# Editing a minibinder against yeast YLR179C

The target was YLR179C, an uncharacterized protein from Saccharomyces cerevisiae. Its binding site consisted mostly of loops, with several strand residues and a short helical stretch near the C-terminus.

Target sequence: MSSAIVAKLNKEDIIKDTVKDLAFEILGELSVSYVDSDDIKLGNPMPMEATQAAPTIKFTPFDKSQLSAEDKLALLMTDPDAPSRTEHKWSEVCHYIITDIPVEYGPGGDIAISGKGVVRNNYIGPGPPKNSGYHRYVFFLCKQPKGADSSTFTKVENIISWGYGTPGAGAYDYIKENNLQLVGANYYMVENTTVDFNYDM

Starting binder, 94 residues: MKKKMTEEKLIEELREFVEELREKGIEPEDEEAVEKGEELLEKLQEEYGMTPEKAYESVLYIMSKYPEFQSPYIDVFVSVIEDKIAEKNPYYFI

Here is the predicted structure of the unmutated complex.
Amino acid sequence: MSSAIVAKLNKEDIIKDTVKDLAFEILGELSVSYVDSDDIKLGNPMPMEATQAAPTIKFTPFDKSQLSAEDKLALLMTDPDAPSRTEHKWSEVCHYIITDIPVEYGPGGDIAISGKGVVRNNYIGPGPPKNSGYHRYVFFLCKQPKGADSSTFTKVENIISWGYGTPGAGAYDYIKENNLQLVGANYYMVENTTVDFNYDM
Amino acid sequence: MKKKMTEEKLIEELREFVEELREKGIEPEDEEAVEKGEELLEKLQEEYGMTPEKAYESVLYIMSKYPEFQSPYIDVFVSVIEDKIAEKNPYYFI
């Protein structure tokens, strides 16, 4: 199950473009769902209008023994494709940061991610420019270092390049700088296009 | 009073831009190519009332429809527009 997720992420360049050389192991399934939609399925296209409110996010570990009750989780959402898939000078764009998510299991054996912890950066829905092609919107779930003081985590005050000031900087740099451990991932794609384009409006 | 933009007029403007740079021996990598792109964007704003955002969407649409404009010179112009948008609205690209 872990290998299938990693294979899909590799095939679509998520690893190359956003994870880079981070060592990681996928420990479960990261579920992301929007109102009136099924869960996202590792890279499916989504209508832009369906993604504007914050999603429901849950994590189901393959093996609960790899998370302890003292662990805290962080959720990151990033767009590596700003302004487009082929030009990244405004990448990555930070879309969501939640930290200090407790490991607490619901009746279905999943951990509620959305609605828990501390929102560091409010959800900003996808808004790719018209005719810029599909943008990838990537969710990462991370385990925080044991005993870490999350008030010392990097503050992302500018969503462009996550405020690092270098095109292409983003989730990788945040994970590395704050010693986070990547344990889950999911993503979808959104484009903004129109059938009847009007040059004057 | 601003002129109305049409597909044909924008194609003409883009062709003239590329032809001028080639005739003057300006390469896409040259700073002068950026300067000419800035002049074109200003023209589109002043003569046609196009916002930088509208110019961006329109040029991207032209590039998707007409292979002639899938050119390094047009890429320079796209980059000029992107920089202009980011000055006031960096969150346009999300």

All structures and binding outcomes here were computed rather than measured. Each trial edited the parent sequence, meaning the best design up to that point. Residues belong to the binder unless identified as the target's.

## Trial 1: glutamate 7 to lysine, alanine 86 to phenylalanine

Both edits were made to the starting binder, and the predicted outcome was an improvement. In helix 4, Ala86 had touched target Trp90; Phe86 also reached target Ile160, plausibly covering more nonpolar surface. In helix 1, Lys7 exchanged glutamate's hydrogen bond to target Tyr199 for contact with target Phe197. Neither edit could be credited alone, and both were carried forward.

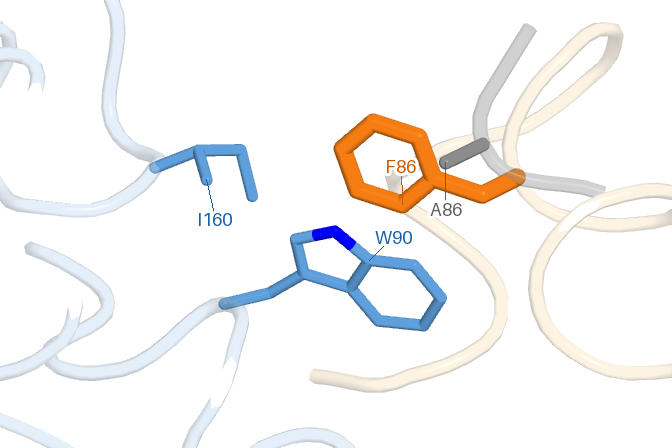
Alanine 86 to phenylalanine, with the old side chain gray, the new one orange, and target Trp90 and Ile160 blue. In every panel, a dashed line is a polar contact in that particular model; some don't hold up in repeat predictions, and the text doesn't count them.

## Trial 2: leucine 10 to tyrosine, lysine 54 to valine

This pair left predicted binding basically where it was. Tyr10 in helix 1 met target Phe197 as leucine had, while Val54 in helix 3 kept target Tyr199 and added target Met201. The parent sequence stayed.

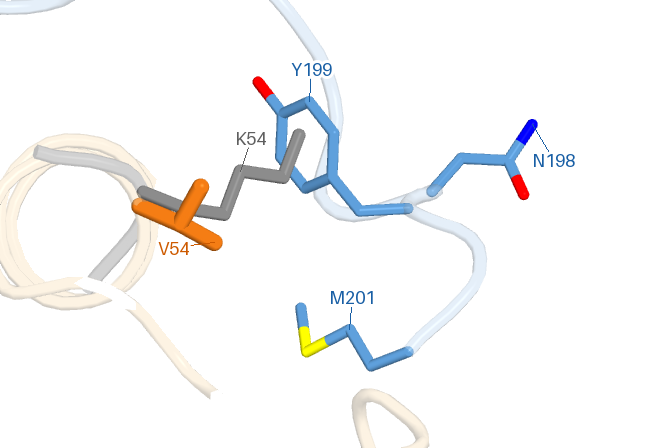
Lysine 54 to valine, beside target Asn198, Tyr199 and Met201.

## Trial 3: proline 52 to glutamate, glutamate 57 to lysine, tyrosine 92 to phenylalanine, isoleucine 94 to valine

Introduced into the parent sequence, these edits produced a large loss in predicted binding. The binder could not be placed reliably, leaving no new contacts to interpret. Glu57 had lain against target Lys130, so charge repulsion was one possible cause.

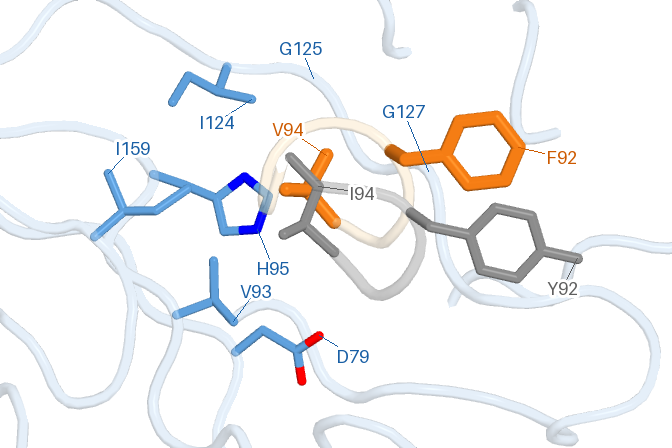
Isoleucine 94 to valine and tyrosine 92 to phenylalanine, with target Val93, His95 and Gly127.

## Trial 4: serine 58 to glycine, leucine 60 to glutamine

This helix 3 variant was predicted to underperform the parent sequence. Gly58 only grazed target Phe197, where serine had rested, and Gln60 kept target Asn131 but lost target Ser132. Reduced packing, or glycine's tendency to loosen helices, may have contributed.

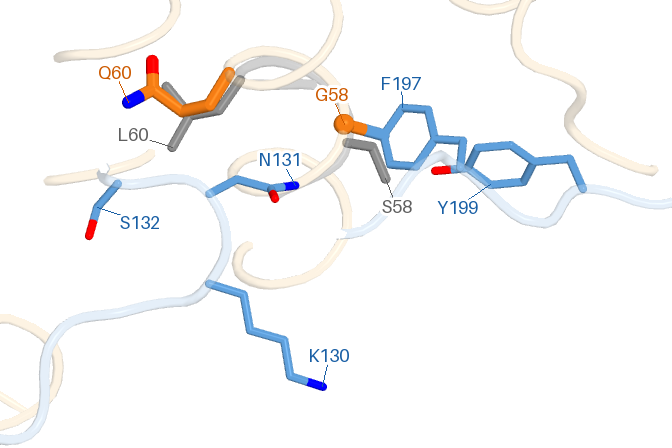
Leucine 60 to glutamine and serine 58 to glycine, with target Asn131, Ser132 and Phe197.

## Trial 5: proline 52 to glutamate, serine 58 to glycine, leucine 60 to glutamine, methionine 63 to leucine

Four edits were made to helix 3, and the predicted outcome was a slight improvement. Gly58 and Gln60 behaved much as in trial 4, but Glu57 gained a salt bridge to target Lys130 and a hydrogen bond to target Thr194.

Positions 52 and 63 made no lasting target contact before or after, yet together their edits offset the previous loss, perhaps by changing how the helix sat. All four edits were carried forward.

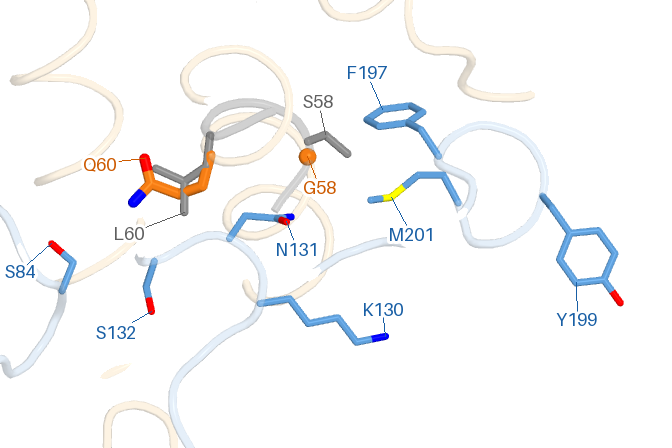
Leucine 60 to glutamine and serine 58 to glycine, with target Lys130, Asn131, Phe197 and Met201.

## Trial 6: glutamate 57 to leucine

This edit pushed predicted binding downward. Leu57 kept the backbone hydrogen bond to target Asn131, but could not reproduce glutamate's salt bridge to target Lys130 or hydrogen bond to target Thr194. New contact with target Tyr199 apparently did not repay those polar losses.

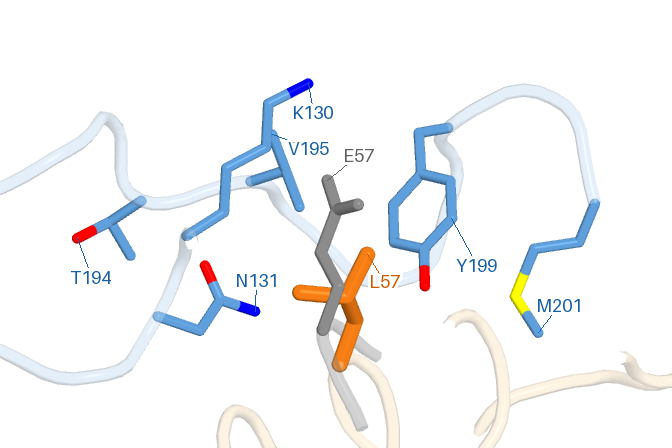
Glutamate 57 to leucine, near target Lys130, Asn131, Thr194 and Tyr199.

## Trial 7: threonine 6 to glutamine, leucine 10 to phenylalanine, tyrosine 61 to isoleucine, isoleucine 94 to leucine

In the parent sequence, these edits produced a large predicted loss. Gln6 left target Asn198, while Phe10 stayed on target Phe197. In helix 3, Ile61 lost tyrosine's contacts with target Thr194 and Phe197. The terminal Leu94 kept its backbone hydrogen bonds but shifted from target Val93 toward target Ile124. Any of these changes could have mattered.

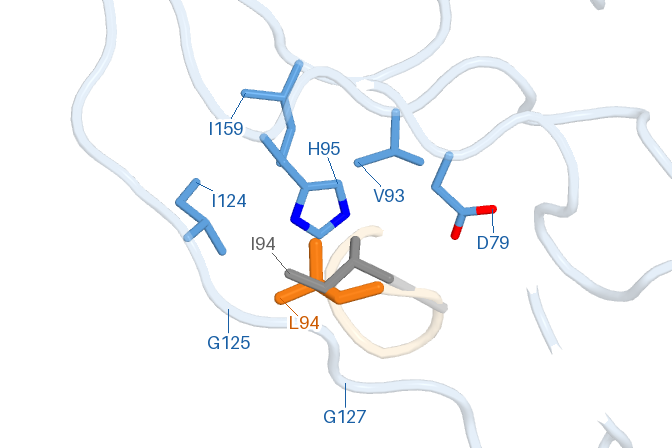
Isoleucine 94 to leucine, among target Val93, His95, Ile124 and Gly127.

## Trial 8: leucine 10 to tyrosine, phenylalanine 86 to methionine, phenylalanine 93 to histidine, isoleucine 94 to tyrosine

This variant's predicted binding fell far short of the parent sequence's, and no trustworthy bound arrangement emerged. Phe93 had nestled against target Pro83, Trp90 and Pro129, and Ile94 against target Val93 and His95. Histidine may have been too polar, or tyrosine too bulky, but neither was tested alone.

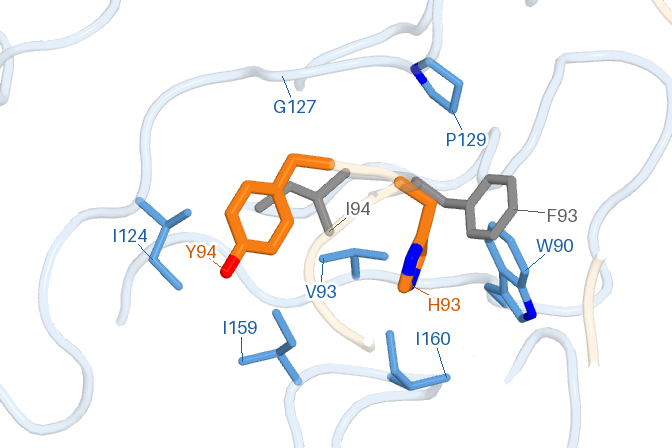
Isoleucine 94 to tyrosine and phenylalanine 93 to histidine, with target Trp90, Val93 and Pro129.

## Trial 9: phenylalanine 86 to tyrosine, isoleucine 94 to valine

Two conservative edits were made, and the predicted outcome was a steep decline. Tyr86 retained target Trp90 and Ile160. The shorter Val94 kept its backbone hydrogen bonds but no longer leaned on target His95, and the binder's N-terminal contacts shifted. These modest differences did not explain so large a drop.

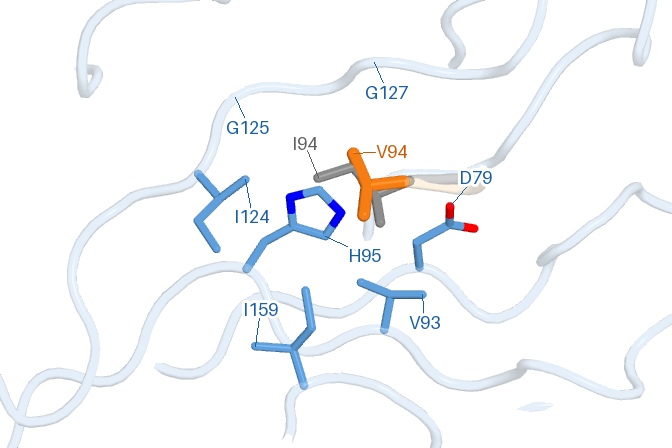
Isoleucine 94 to valine, beside target Val93, His95 and Gly127.

## Trial 10: aspartate 83 to leucine

This single edit pushed predicted binding sharply downward. Asp83 in helix 4 had formed a salt bridge with target Lys89, whereas Leu83 merely brushed target Trp90. A bulky nonpolar group was probably a poor replacement beside that charged lysine.

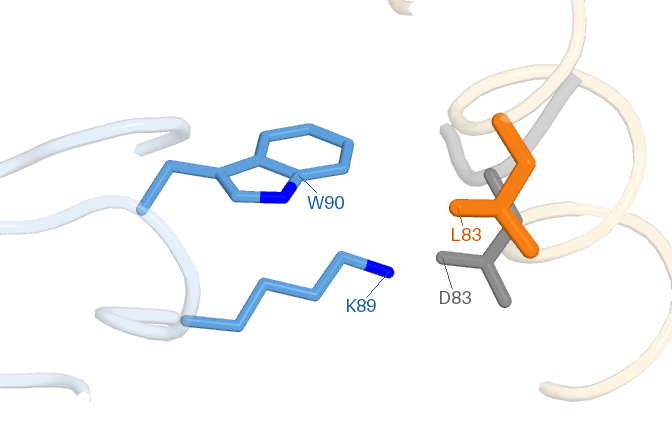
Aspartate 83 to leucine, beside target Lys89 and Trp90.

## Trial 11: methionine 5 to tryptophan, tyrosine 91 to methionine

Introduced together, these loop edits produced a loss in predicted binding. Trp5 kept target Phe197 and added backbone hydrogen bonds with target Tyr199 and Asp200. Met91 kept target Ile159 and added target Ile124. However, Lys7 and Lys54 lost hydrogen bonds to the target's tail, so local gains may have come at a cost elsewhere.

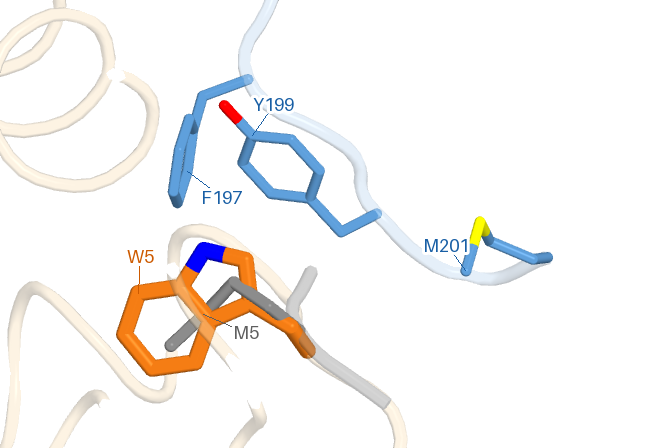
Methionine 5 to tryptophan, near target Phe197, Tyr199 and Met201.

## Trial 12: phenylalanine 86 to methionine, isoleucine 94 to valine

This variant was predicted to underperform the parent sequence by a wide margin. Both positions kept their partners, and Val94 also met target Ile124. Met5 and Lys7 left target Phe197, but the contacts offered no clear explanation.

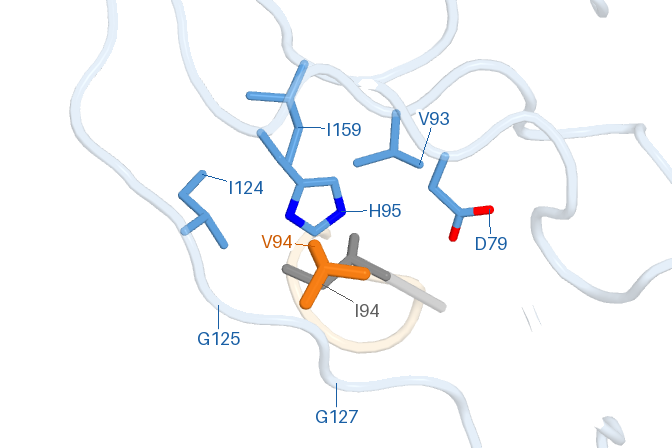
Isoleucine 94 to valine, with target Val93, His95 and Ile124.

## Trial 13: lysine 7 to glutamate, glutamine 60 to arginine, phenylalanine 86 to alanine, tyrosine 91 to lysine

These edits were made together, and the computed outcome was a large decline. Glu7 and Lys91 kept their predecessors' partners, and Arg60 added target Ser132. Ala86 lost target Ile160, while Glu57 lost its salt bridge to target Lys130. Less nonpolar coverage and extra positive charge near that lysine were both plausible causes.

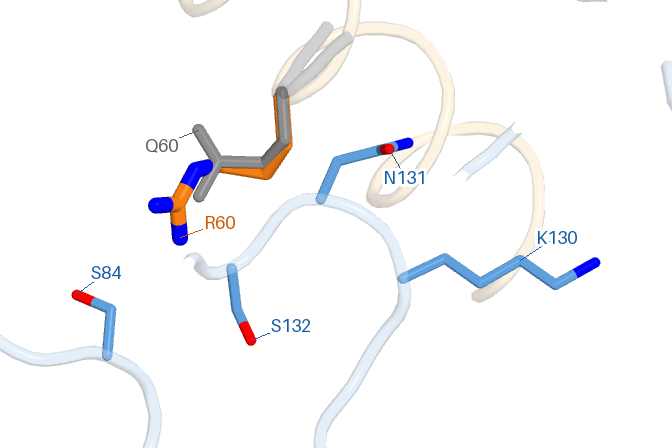
Glutamine 60 to arginine, near target Lys130, Asn131 and Ser132.

## Trial 14: glutamine 60 to leucine

This edit pushed predicted binding upward. Gln60 had touched only target Asn131; the restored leucine also reached target Ser132, with no contact changes elsewhere. Even polar loops expose carbon surfaces, and leucine's compact, nonpolar side chain probably fitted these better. Leu60 was carried forward.

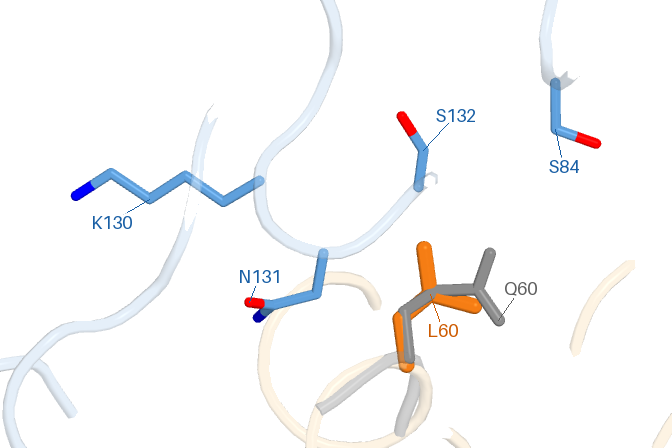
Glutamine 60 to leucine, near target Lys130, Asn131 and Ser132.

## Trial 15: tyrosine 91 to tryptophan

Introduced into the parent sequence, this edit produced essentially no net change in predicted binding. Trp91 kept target Ile159 and added target Ile124, suggesting that tyrosine already supplied enough surface. Tyr91 stayed.

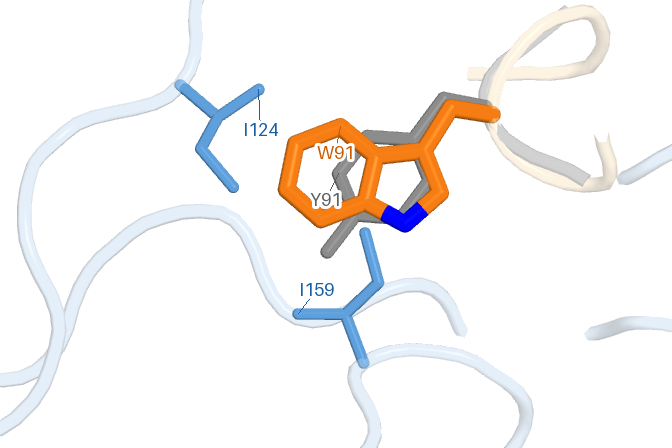
Tyrosine 91 to tryptophan, beside target Ile124 and Ile159.

## Trial 16: lysine 7 to glutamate, aspartate 83 to serine, phenylalanine 86 to tyrosine, isoleucine 94 to valine

This variant's predicted binding roughly paralleled that of the parent sequence, which was retained. Glu7, Tyr86 and Val94 preserved the existing contacts, while Ser83 gave up the salt bridge to target Lys89. Small, polar serine may have been easier to accommodate than leucine.

The edits at 86 and 94 had fared far worse in trial 9. Their effect apparently depended on the surrounding sequence, in a way the contacts did not explain.

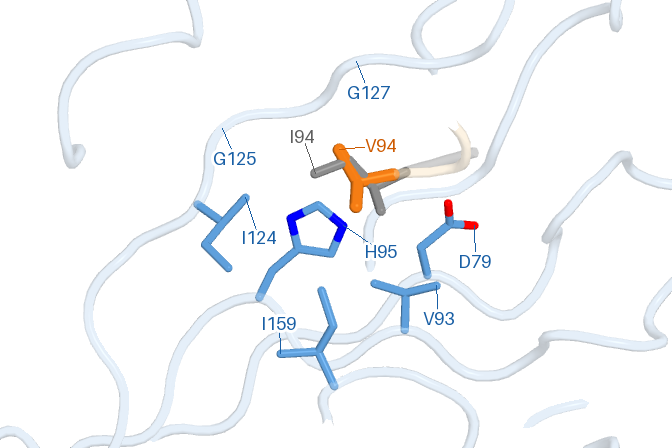
Isoleucine 94 to valine, among target Val93, His95 and Gly127.

## Trial 17: tyrosine 61 to alanine, aspartate 83 to tyrosine, tyrosine 91 to methionine, isoleucine 94 to arginine

These edits drove predicted binding far downward. Ala61 lost target Asn131, Thr194 and Phe197, touching only target Asp196. Tyr83 met target Lys89 without a salt bridge, and Met91 added target Ile124. Arg94 kept its backbone hydrogen bonds but left target Val93. Lost packing and a charge in partly nonpolar surroundings may both have hurt.

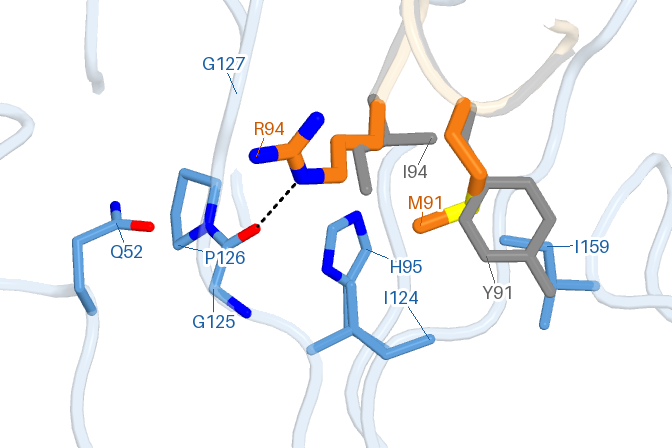
Isoleucine 94 to arginine and tyrosine 91 to methionine, with target His95, Ile124, Gly125 and Ile159.

## Trial 18: lysine 7 to glutamate, leucine 60 to glutamate, tyrosine 61 to aspartate, glutamate 82 to glutamine

This variant was predicted to greatly underperform the parent sequence. Glu7 moved from target Phe197 to target Tyr199, Glu60 lost target Ser132, and Asp61 traded target Thr194 for a hydrogen bond to target Tyr199. In helix 4, Gln82 replaced the salt bridge to target Lys89 with a hydrogen bond. Poorer packing and weaker charge pairing were possible, inseparable causes.

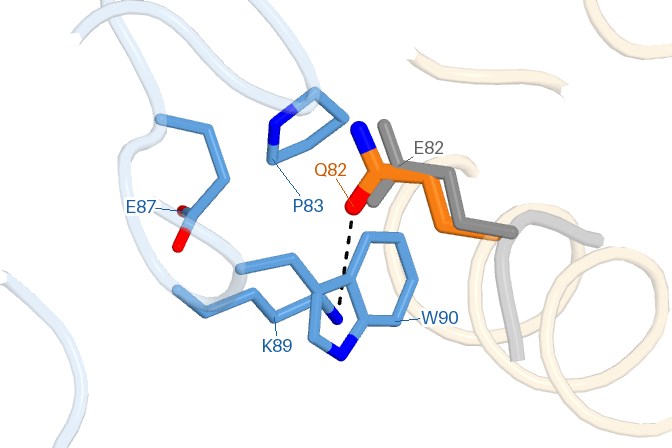
Glutamate 82 to glutamine, beside target Pro83, Lys89 and Trp90.

## The resulting design

The best design came from trial 14 and was predicted to bind far better than the start. It differed from the starting binder at Lys7, Glu52, Gly58, Leu63 and Phe86.

Final sequence: MKKKMTKEKLIEELREFVEELREKGIEPEDEEAVEKGEELLEKLQEEYGMTEEKAYEGVLYILSKYPEFQSPYIDVFVSVIEDKIFEKNPYYFI

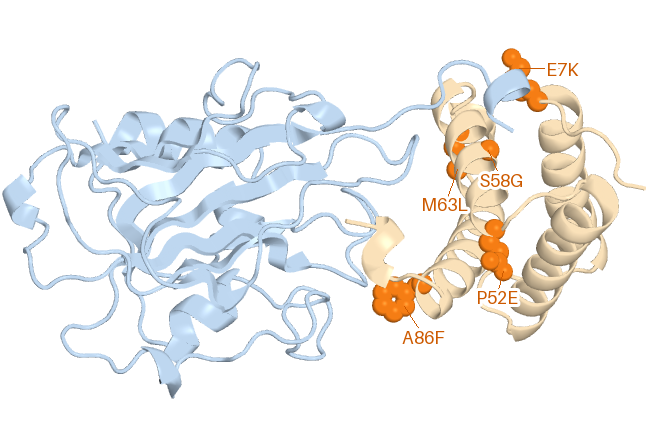
The whole final complex, with the target pale blue, the binder pale orange, and side chains that differ from the start as orange spheres.

## What this target wants from a binder

The clearest evidence came from single edits. The predictions favored glutamate at binder position 57 beside target Lys130, leucine at 60 against target Asn131 and Ser132, and aspartate at 83 beside target Lys89. Serine at 83 was tolerated in one combination, so that salt bridge did not appear indispensable.

Combined edits suggested, less firmly, an aromatic ring at 86 across target Trp90 and Ile160, tyrosine at 61 against target Phe197, and an acid at 82 near target Lys89. In the binder's tail, the predictions accepted tyrosine or tryptophan at 91 and favored keeping Phe93 and Ile94, whose backbone bonded to target His95, Gly127 and Tyr137. Valine at 94 was tolerated in only one setting.

The predictions argued against leucine at 57 or 83, polar replacements at 60 and, tentatively, bulky or charged residues at 94. Overall, they favored side chains matched to their surroundings, and additional contacts alone did not reliably improve a design.